# Mutations in a minibinder against GTP-dependent dephospho-CoA kinase

The target was GTP-dependent dephospho-CoA kinase from Thermoprotei.

Target sequence: MFLKLPKELRKELKKPLGELIEVIPEKSMVKIVSLVNKLRPTKIISVGDVITQYMLMSGILPDLSIVDHKMYRRKIEFPFNYEGFYNIVVYVKNPPGHISEEAWNKIRKYLTTGLKALIVVDGEEDLLALPVIVEAPEGSLIFYGQPSTGVVFITVSNSIKGKIKNILKKFIKLKYLGQNISRTSK

Starting binder sequence: SEEQKIRRVRLLEKFVRTNGPDALAIYAETMGNDALFEVLLDYAEFIGKEELREKIEKLKEKVEKEKDKEKIIKLLMEFYKELIKYVKQ

All structures and binding effects described here came from computation rather than measurement.

## I26F and E29D

With I26F and E29D, predicted affinity worsened relative to the starting design, the first incumbent. Binder I26 and E29, in helix 2, had both rested against target I76, but the variant could not be placed reliably. A bulkier ring or a shorter acid may have spoiled that fit. Neither mutation was kept.

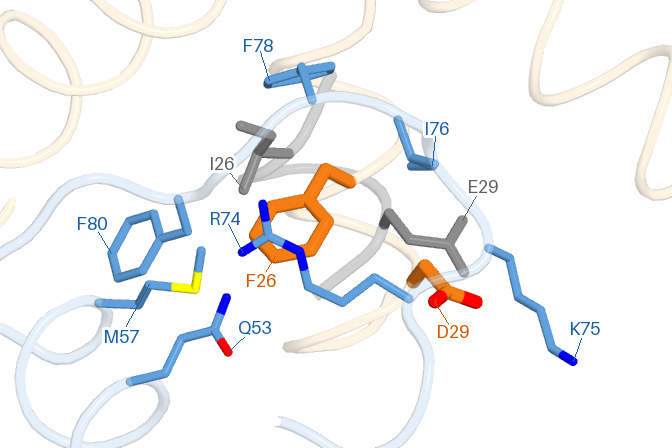
I26F and E29D near target I76, F78 and F80, with old side chains in gray, new ones in orange and target residues in blue. Dashes in these pictures mark polar contacts in a single prediction; the discussion ignores those that don't recur across predictions.

## F15M

Variant F15M behaved in the predictions as a binder roughly equivalent to the incumbent. Binder F15, in helix 1, had contacted target M57, F80 and F85. Methionine retained M57 and F80 but lost F85, suggesting that a flexible nonpolar chain could stand in for the ring. The starting design remained the incumbent.

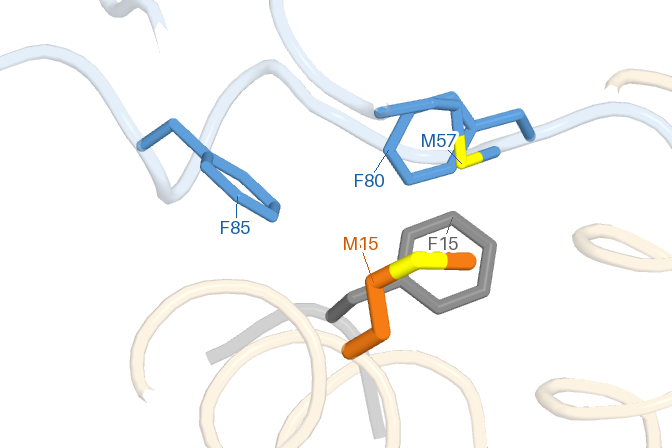
F15M beside target M57, F80 and F85.

## F15M and M77K

For predicted binding, F15M combined with M77K was beneficial. Binder M15 again met target M57 and F80. In helix 5, M77 had made no lasting target contact, whereas lysine grazed target F78. Elsewhere, binder E3 gained a salt bridge to target R40 and binder A25 met target F78, although binder R8 loosened from target S58 and binder E70 approached the like-charged target E77.

Because F15M alone had been neutral, the gain appeared to depend on M77K, perhaps through a small adjustment in how the helices sat. This variant became the incumbent.

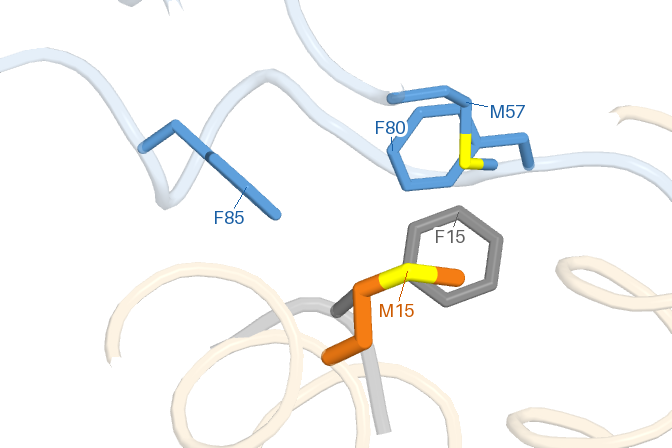
F15M in the variant also carrying M77K, with target M57, F80 and F85.

## Q4E, R7E, M15K and Y27F

After Q4E, R7E, M15K and Y27F, predicted affinity fell sharply, and no dependable binding arrangement emerged. In the incumbent, binder Q4 had hydrogen-bonded to the backbone of target S58, and binder R7 to target N37. Binder M15 and Y27 had both lain against target M57. Placing a charge at the nonpolar position 15 was a plausible cost, but it could not be separated from the other changes. All were discarded.

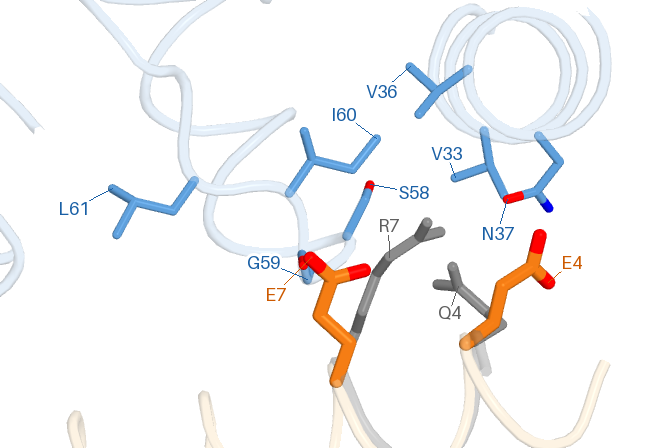
R7E and Q4E overlaid on the earlier design's pose, near target V33, N37, S58 and G59.

## N19F

Variant N19F was modelled as a severely compromised binder. Binder N19, in helix 1, had fitted against target F80 and N81 and hydrogen-bonded to the N81 backbone. The variant had no trustworthy placement, probably because the phenylalanine side chain cannot make that bond and needs more room. N19 was retained.

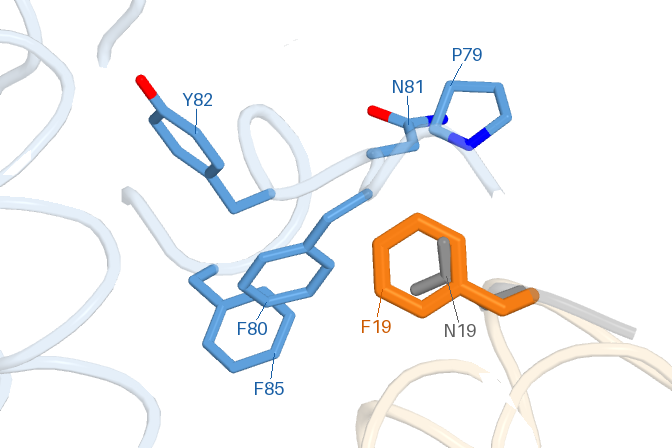
N19F overlaid on the earlier design's pose, near target F80, N81 and F85.

## Q4W and I26W

For binding to the target, Q4W with I26W was predicted to be detrimental. Binder Q4 had contacted target V33 and the S58 backbone, while binder I26 had sat against the target loop residues F78 and F80. The variant's position on the target was uncertain. Either tryptophan may have been too large for its site, and the incumbent stood.

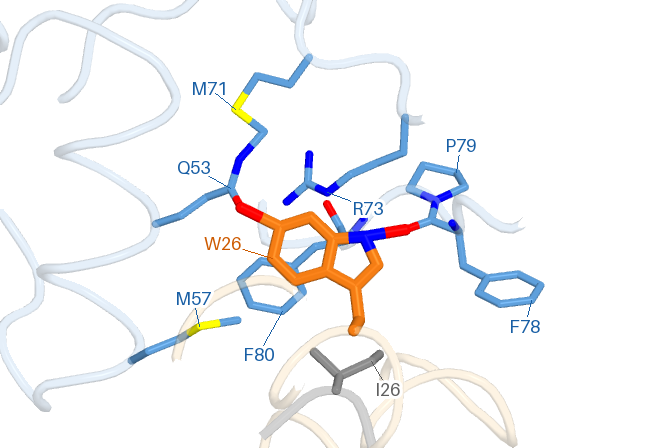
I26W near target M57, F78, P79 and F80.

## E29A and K77N

With E29A and K77N, computed affinity worsened. Alanine removed a close approach between binder E29 and the similarly charged target E77, which might have been expected to help. Asparagine gave up the light contact between binder K77 and target F78, and neither new residue engaged the target steadily. Losing the lysine may have outweighed any electrostatic relief, although the contacts did not settle this. The pair was not adopted.

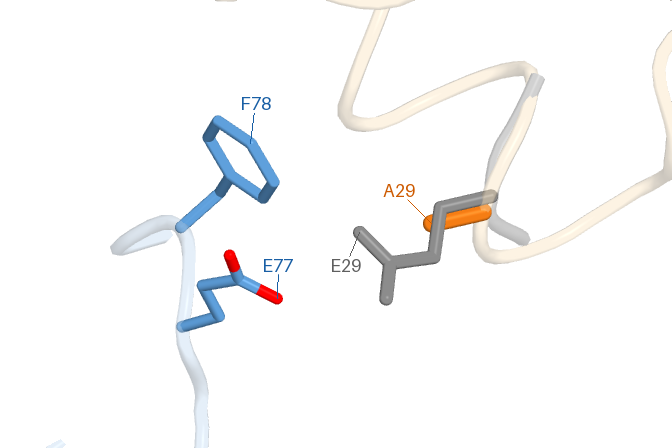
E29A beside target E77 and F78.

## K14Y and M31L

The variant carrying K14Y and M31L behaved as a compromised binder in the predictions. Binder Y14 preserved contact with target F85 and added a hydrogen bond to the target N81 backbone. Binder L31, like the methionine before it, touched target M29 and M57.

However, the binder shifted. Its Q4 and R8 found new contacts, but its E3 lost the salt bridge to target R40 and its R7 lost the bond to target N37. The local gain may thus have come at the expense of the wider fit. Both mutations were dropped.

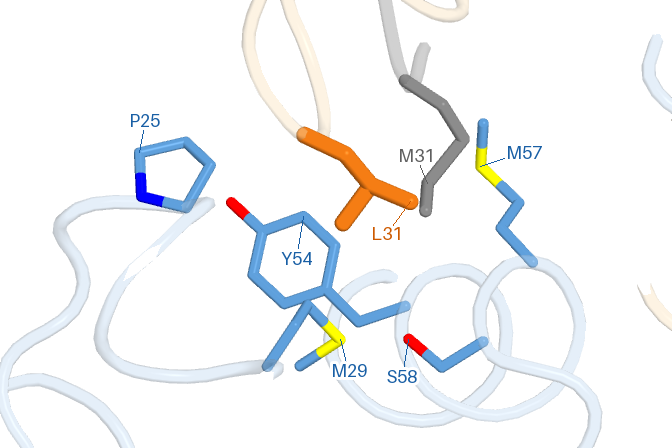
M31L near target M29, Y54 and M57.

## E3M, T18Q, I26V and Y27A

For predicted binding, the combination of E3M, T18Q, I26V and Y27A was strongly detrimental, and the complex could not be modelled with confidence. Binder E3 had paired with target R40, and binder T18 had only brushed target N81 and F85. In helix 2, I26 had covered target F78 and F80, and Y27 had covered target M57. Removing the charge pair and shrinking these side chains could each have contributed. The incumbent was unchanged.

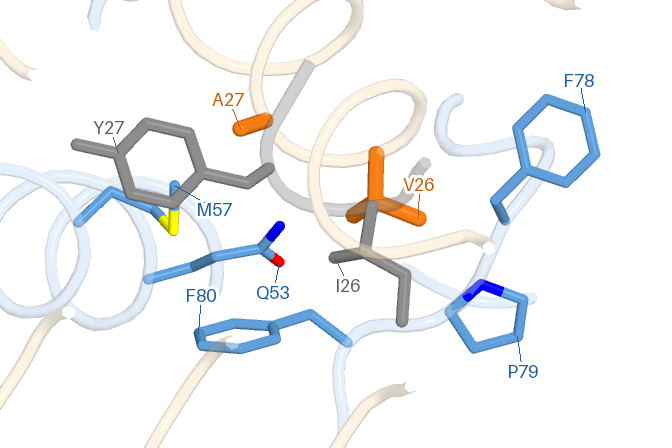
I26V and Y27A near target M57, F78 and F80.

## R8Y

With R8Y, predicted affinity for the target improved. In helix 1, arginine had only skimmed target S58 and G59, whereas tyrosine settled against S58, possibly because its flat ring offered a firmer surface. Binder T18 also gained a hydrogen bond to the target N81 backbone, while binder Q4 loosened from target V33. R8Y was carried into the new incumbent.

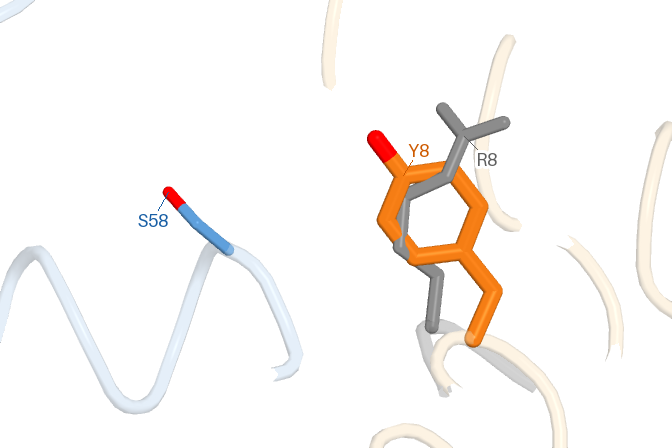
R8Y beside target S58.

## Y27I

Variant Y27I was predicted to be a weaker binder. Binder Y27 had both leaned on target M57 and hydrogen-bonded to its backbone, and isoleucine kept only the nonpolar contact. Binder Q4 gained a bond to the target S58 backbone, but binder T18 lost its bond to target N81 and binder N19 its contact with target F80. The tyrosine's reach and hydroxyl appeared to matter, and Y27 stayed.

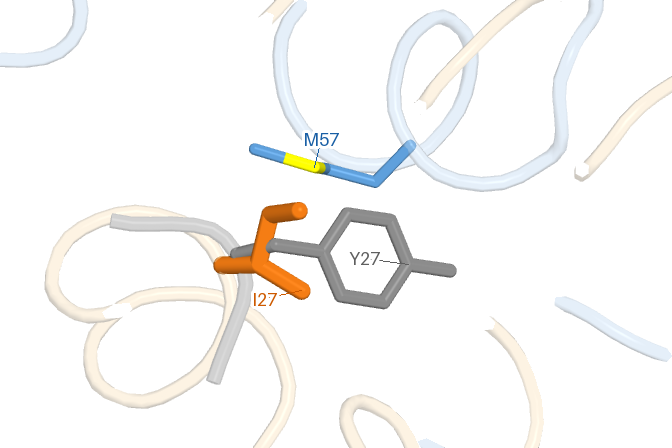
Y27I beside target M57.

## Q4A, Y8R, L12F and T30I

For binding to the target, Q4A, Y8R, L12F and T30I together were computed to be beneficial. In helix 2, T30 had contacted target Y54 and M57. Isoleucine kept these, added target Q53 and F80, and hydrogen-bonded to Y54 through its own backbone. In helix 1, position 4 remained marginal, the restored R8 lay against target S58 as tyrosine had, and position 12 still made no stable target contact. Binder L11 and I26 also reached target I60 and P79, respectively.

Better filling of a nonpolar patch by I30 was the most visible explanation, although no variant isolated it. All four mutations entered the incumbent.

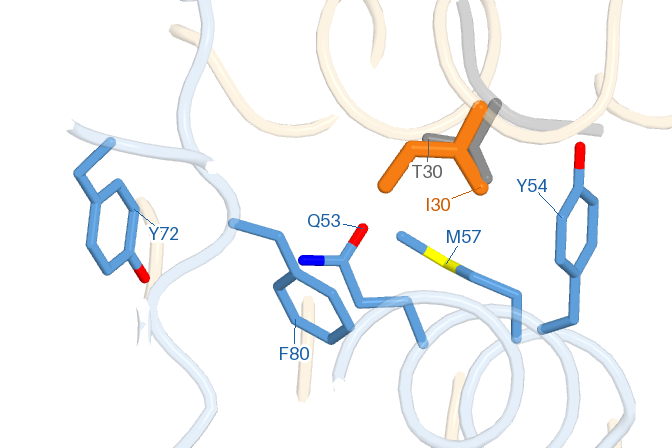
T30I among target Q53, Y54, M57 and F80.

## I26M

After I26M, modelled affinity declined. Binder I26 had lain along target F78, P79 and F80, whereas methionine contacted target M57 and F80. Binder E29 also lost its hydrogen bond to the target F78 backbone, and binder I30 lost target F80. The compact, branched isoleucine seemed to support this loop better than a flexible chain, and it was retained.

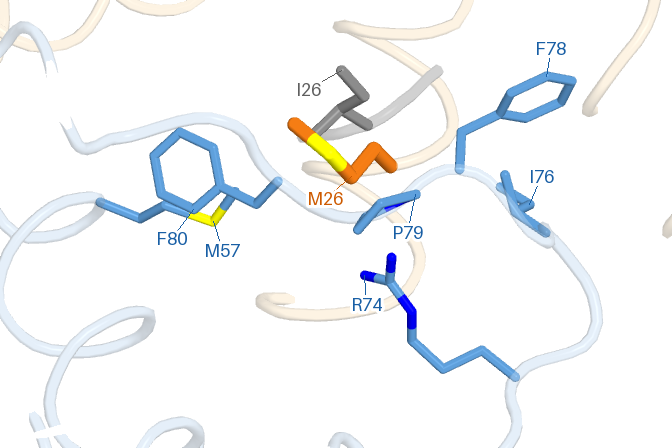
I26M near target M57, F78, P79 and F80.

## S1N and Y27V

The variant with S1N and Y27V behaved as a much poorer binder in the predictions. The binder's first residue grazed target N37 both before and after. Binder V27 still touched target M57 but lacked the backbone hydrogen bond, and new contacts from binder L11, T18 and M31 did not compensate. The parallel with Y27I pointed to position 27, though the contacts did not fully explain the size of the loss. Neither mutation was kept.

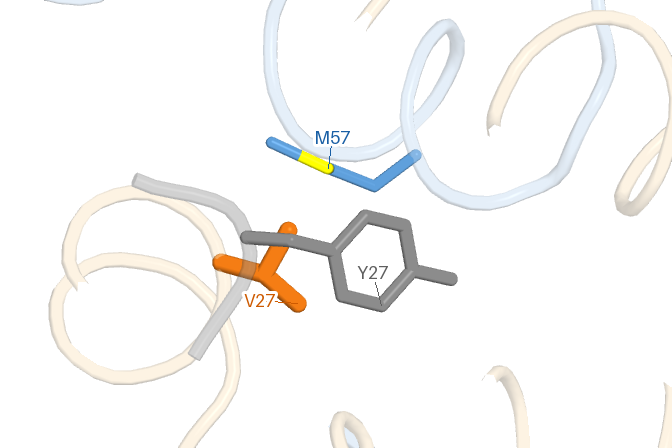
Y27V beside target M57.

## S1E

For predicted binding, S1E was essentially neutral. Like serine, glutamate at the binder's terminus made only glancing contact with target N37, consistent with a peripheral role. Binder R8 gained target G59, while binder E29 lost its bond to the target F78 backbone. The incumbent kept S1.

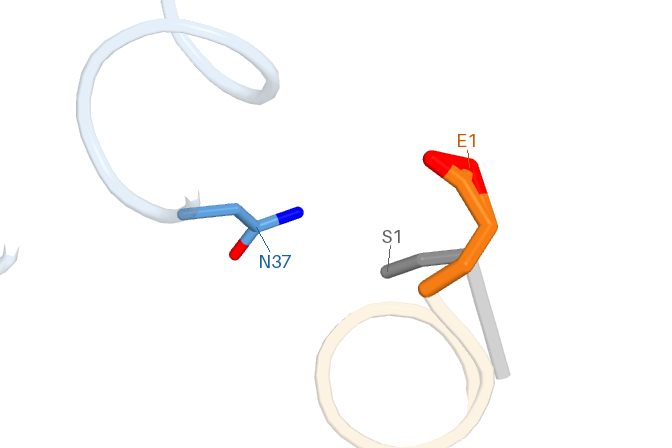
S1E beside target N37.

## R7Q and N19S

With R7Q and N19S, predicted affinity worsened greatly. Binder Q7 lost arginine's hydrogen bond to target N37 and scarcely reached target G59. Binder S19 lost the bond to the target N81 backbone and only brushed target F80. Contacts from binder I26 to target P79 and from binder E29 to target F78 also disappeared. Both replacements were polar but probably too short, and their separate effects were unresolved. They were not adopted.

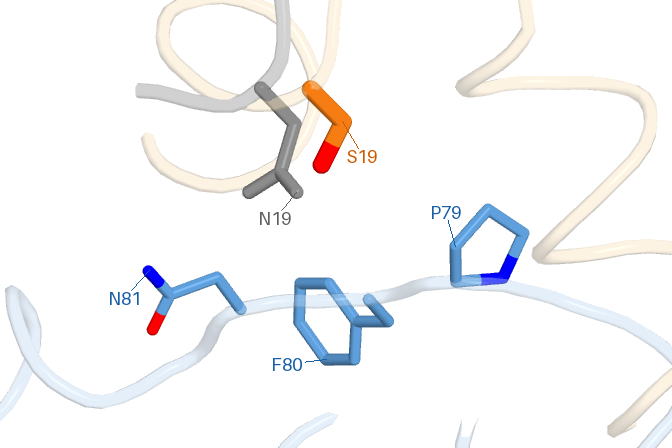
N19S near target P79, F80 and N81.

## The final design

The best design was the variant that introduced Q4A, Y8R, L12F and T30I. It differed from the start by Q4A, L12F, F15M, T30I and M77K, and was predicted to bind far better, with a confidently modelled interface.

Final binder sequence: SEEAKIRRVRLFEKMVRTNGPDALAIYAEIMGNDALFEVLLDYAEFIGKEELREKIEKLKEKVEKEKDKEKIIKLLKEFYKELIKYVKQ

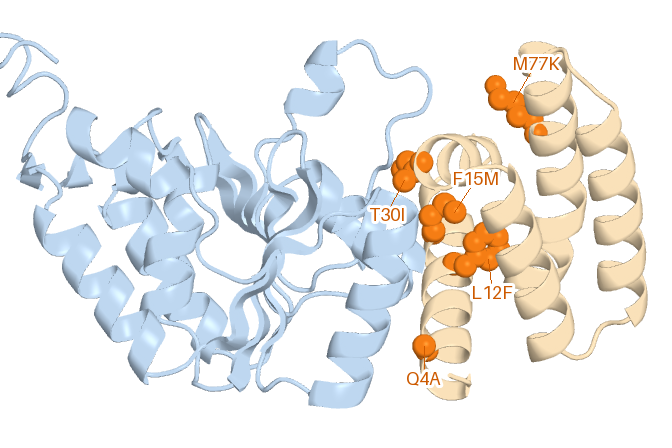
The final complex, with the target in pale blue, the binder in pale orange and side chains that differ from the start as orange spheres.

## What the predictions favored

The predictions favored nonpolar coverage of target Y54, M57, F78, F80 and F85, supplied mainly by binder L11, M15, I26, I30 and M31 in helices 1 and 2. Position 15 accepted methionine or phenylalanine, and position 26 did best with isoleucine. Isoleucine at 30 and lysine at 77, the latter reaching target F78 from helix 5, each belonged to a favorable combination.

Around this core, the preferred designs kept well-placed hydrogen bonds: binder N19 to the target N81 backbone, binder Y27 to the target M57 backbone and, on less direct evidence, binder R7 to target N37. Binder position 8 could meet target S58 with tyrosine or arginine, and position 1 tolerated glutamate.

The predictions argued against replacing binder N19, shortening Y27 to an aliphatic residue or exchanging I26 for methionine. Aromatic bulk at 26 and a charge at 15 also appeared best avoided, although these were tested only alongside other mutations.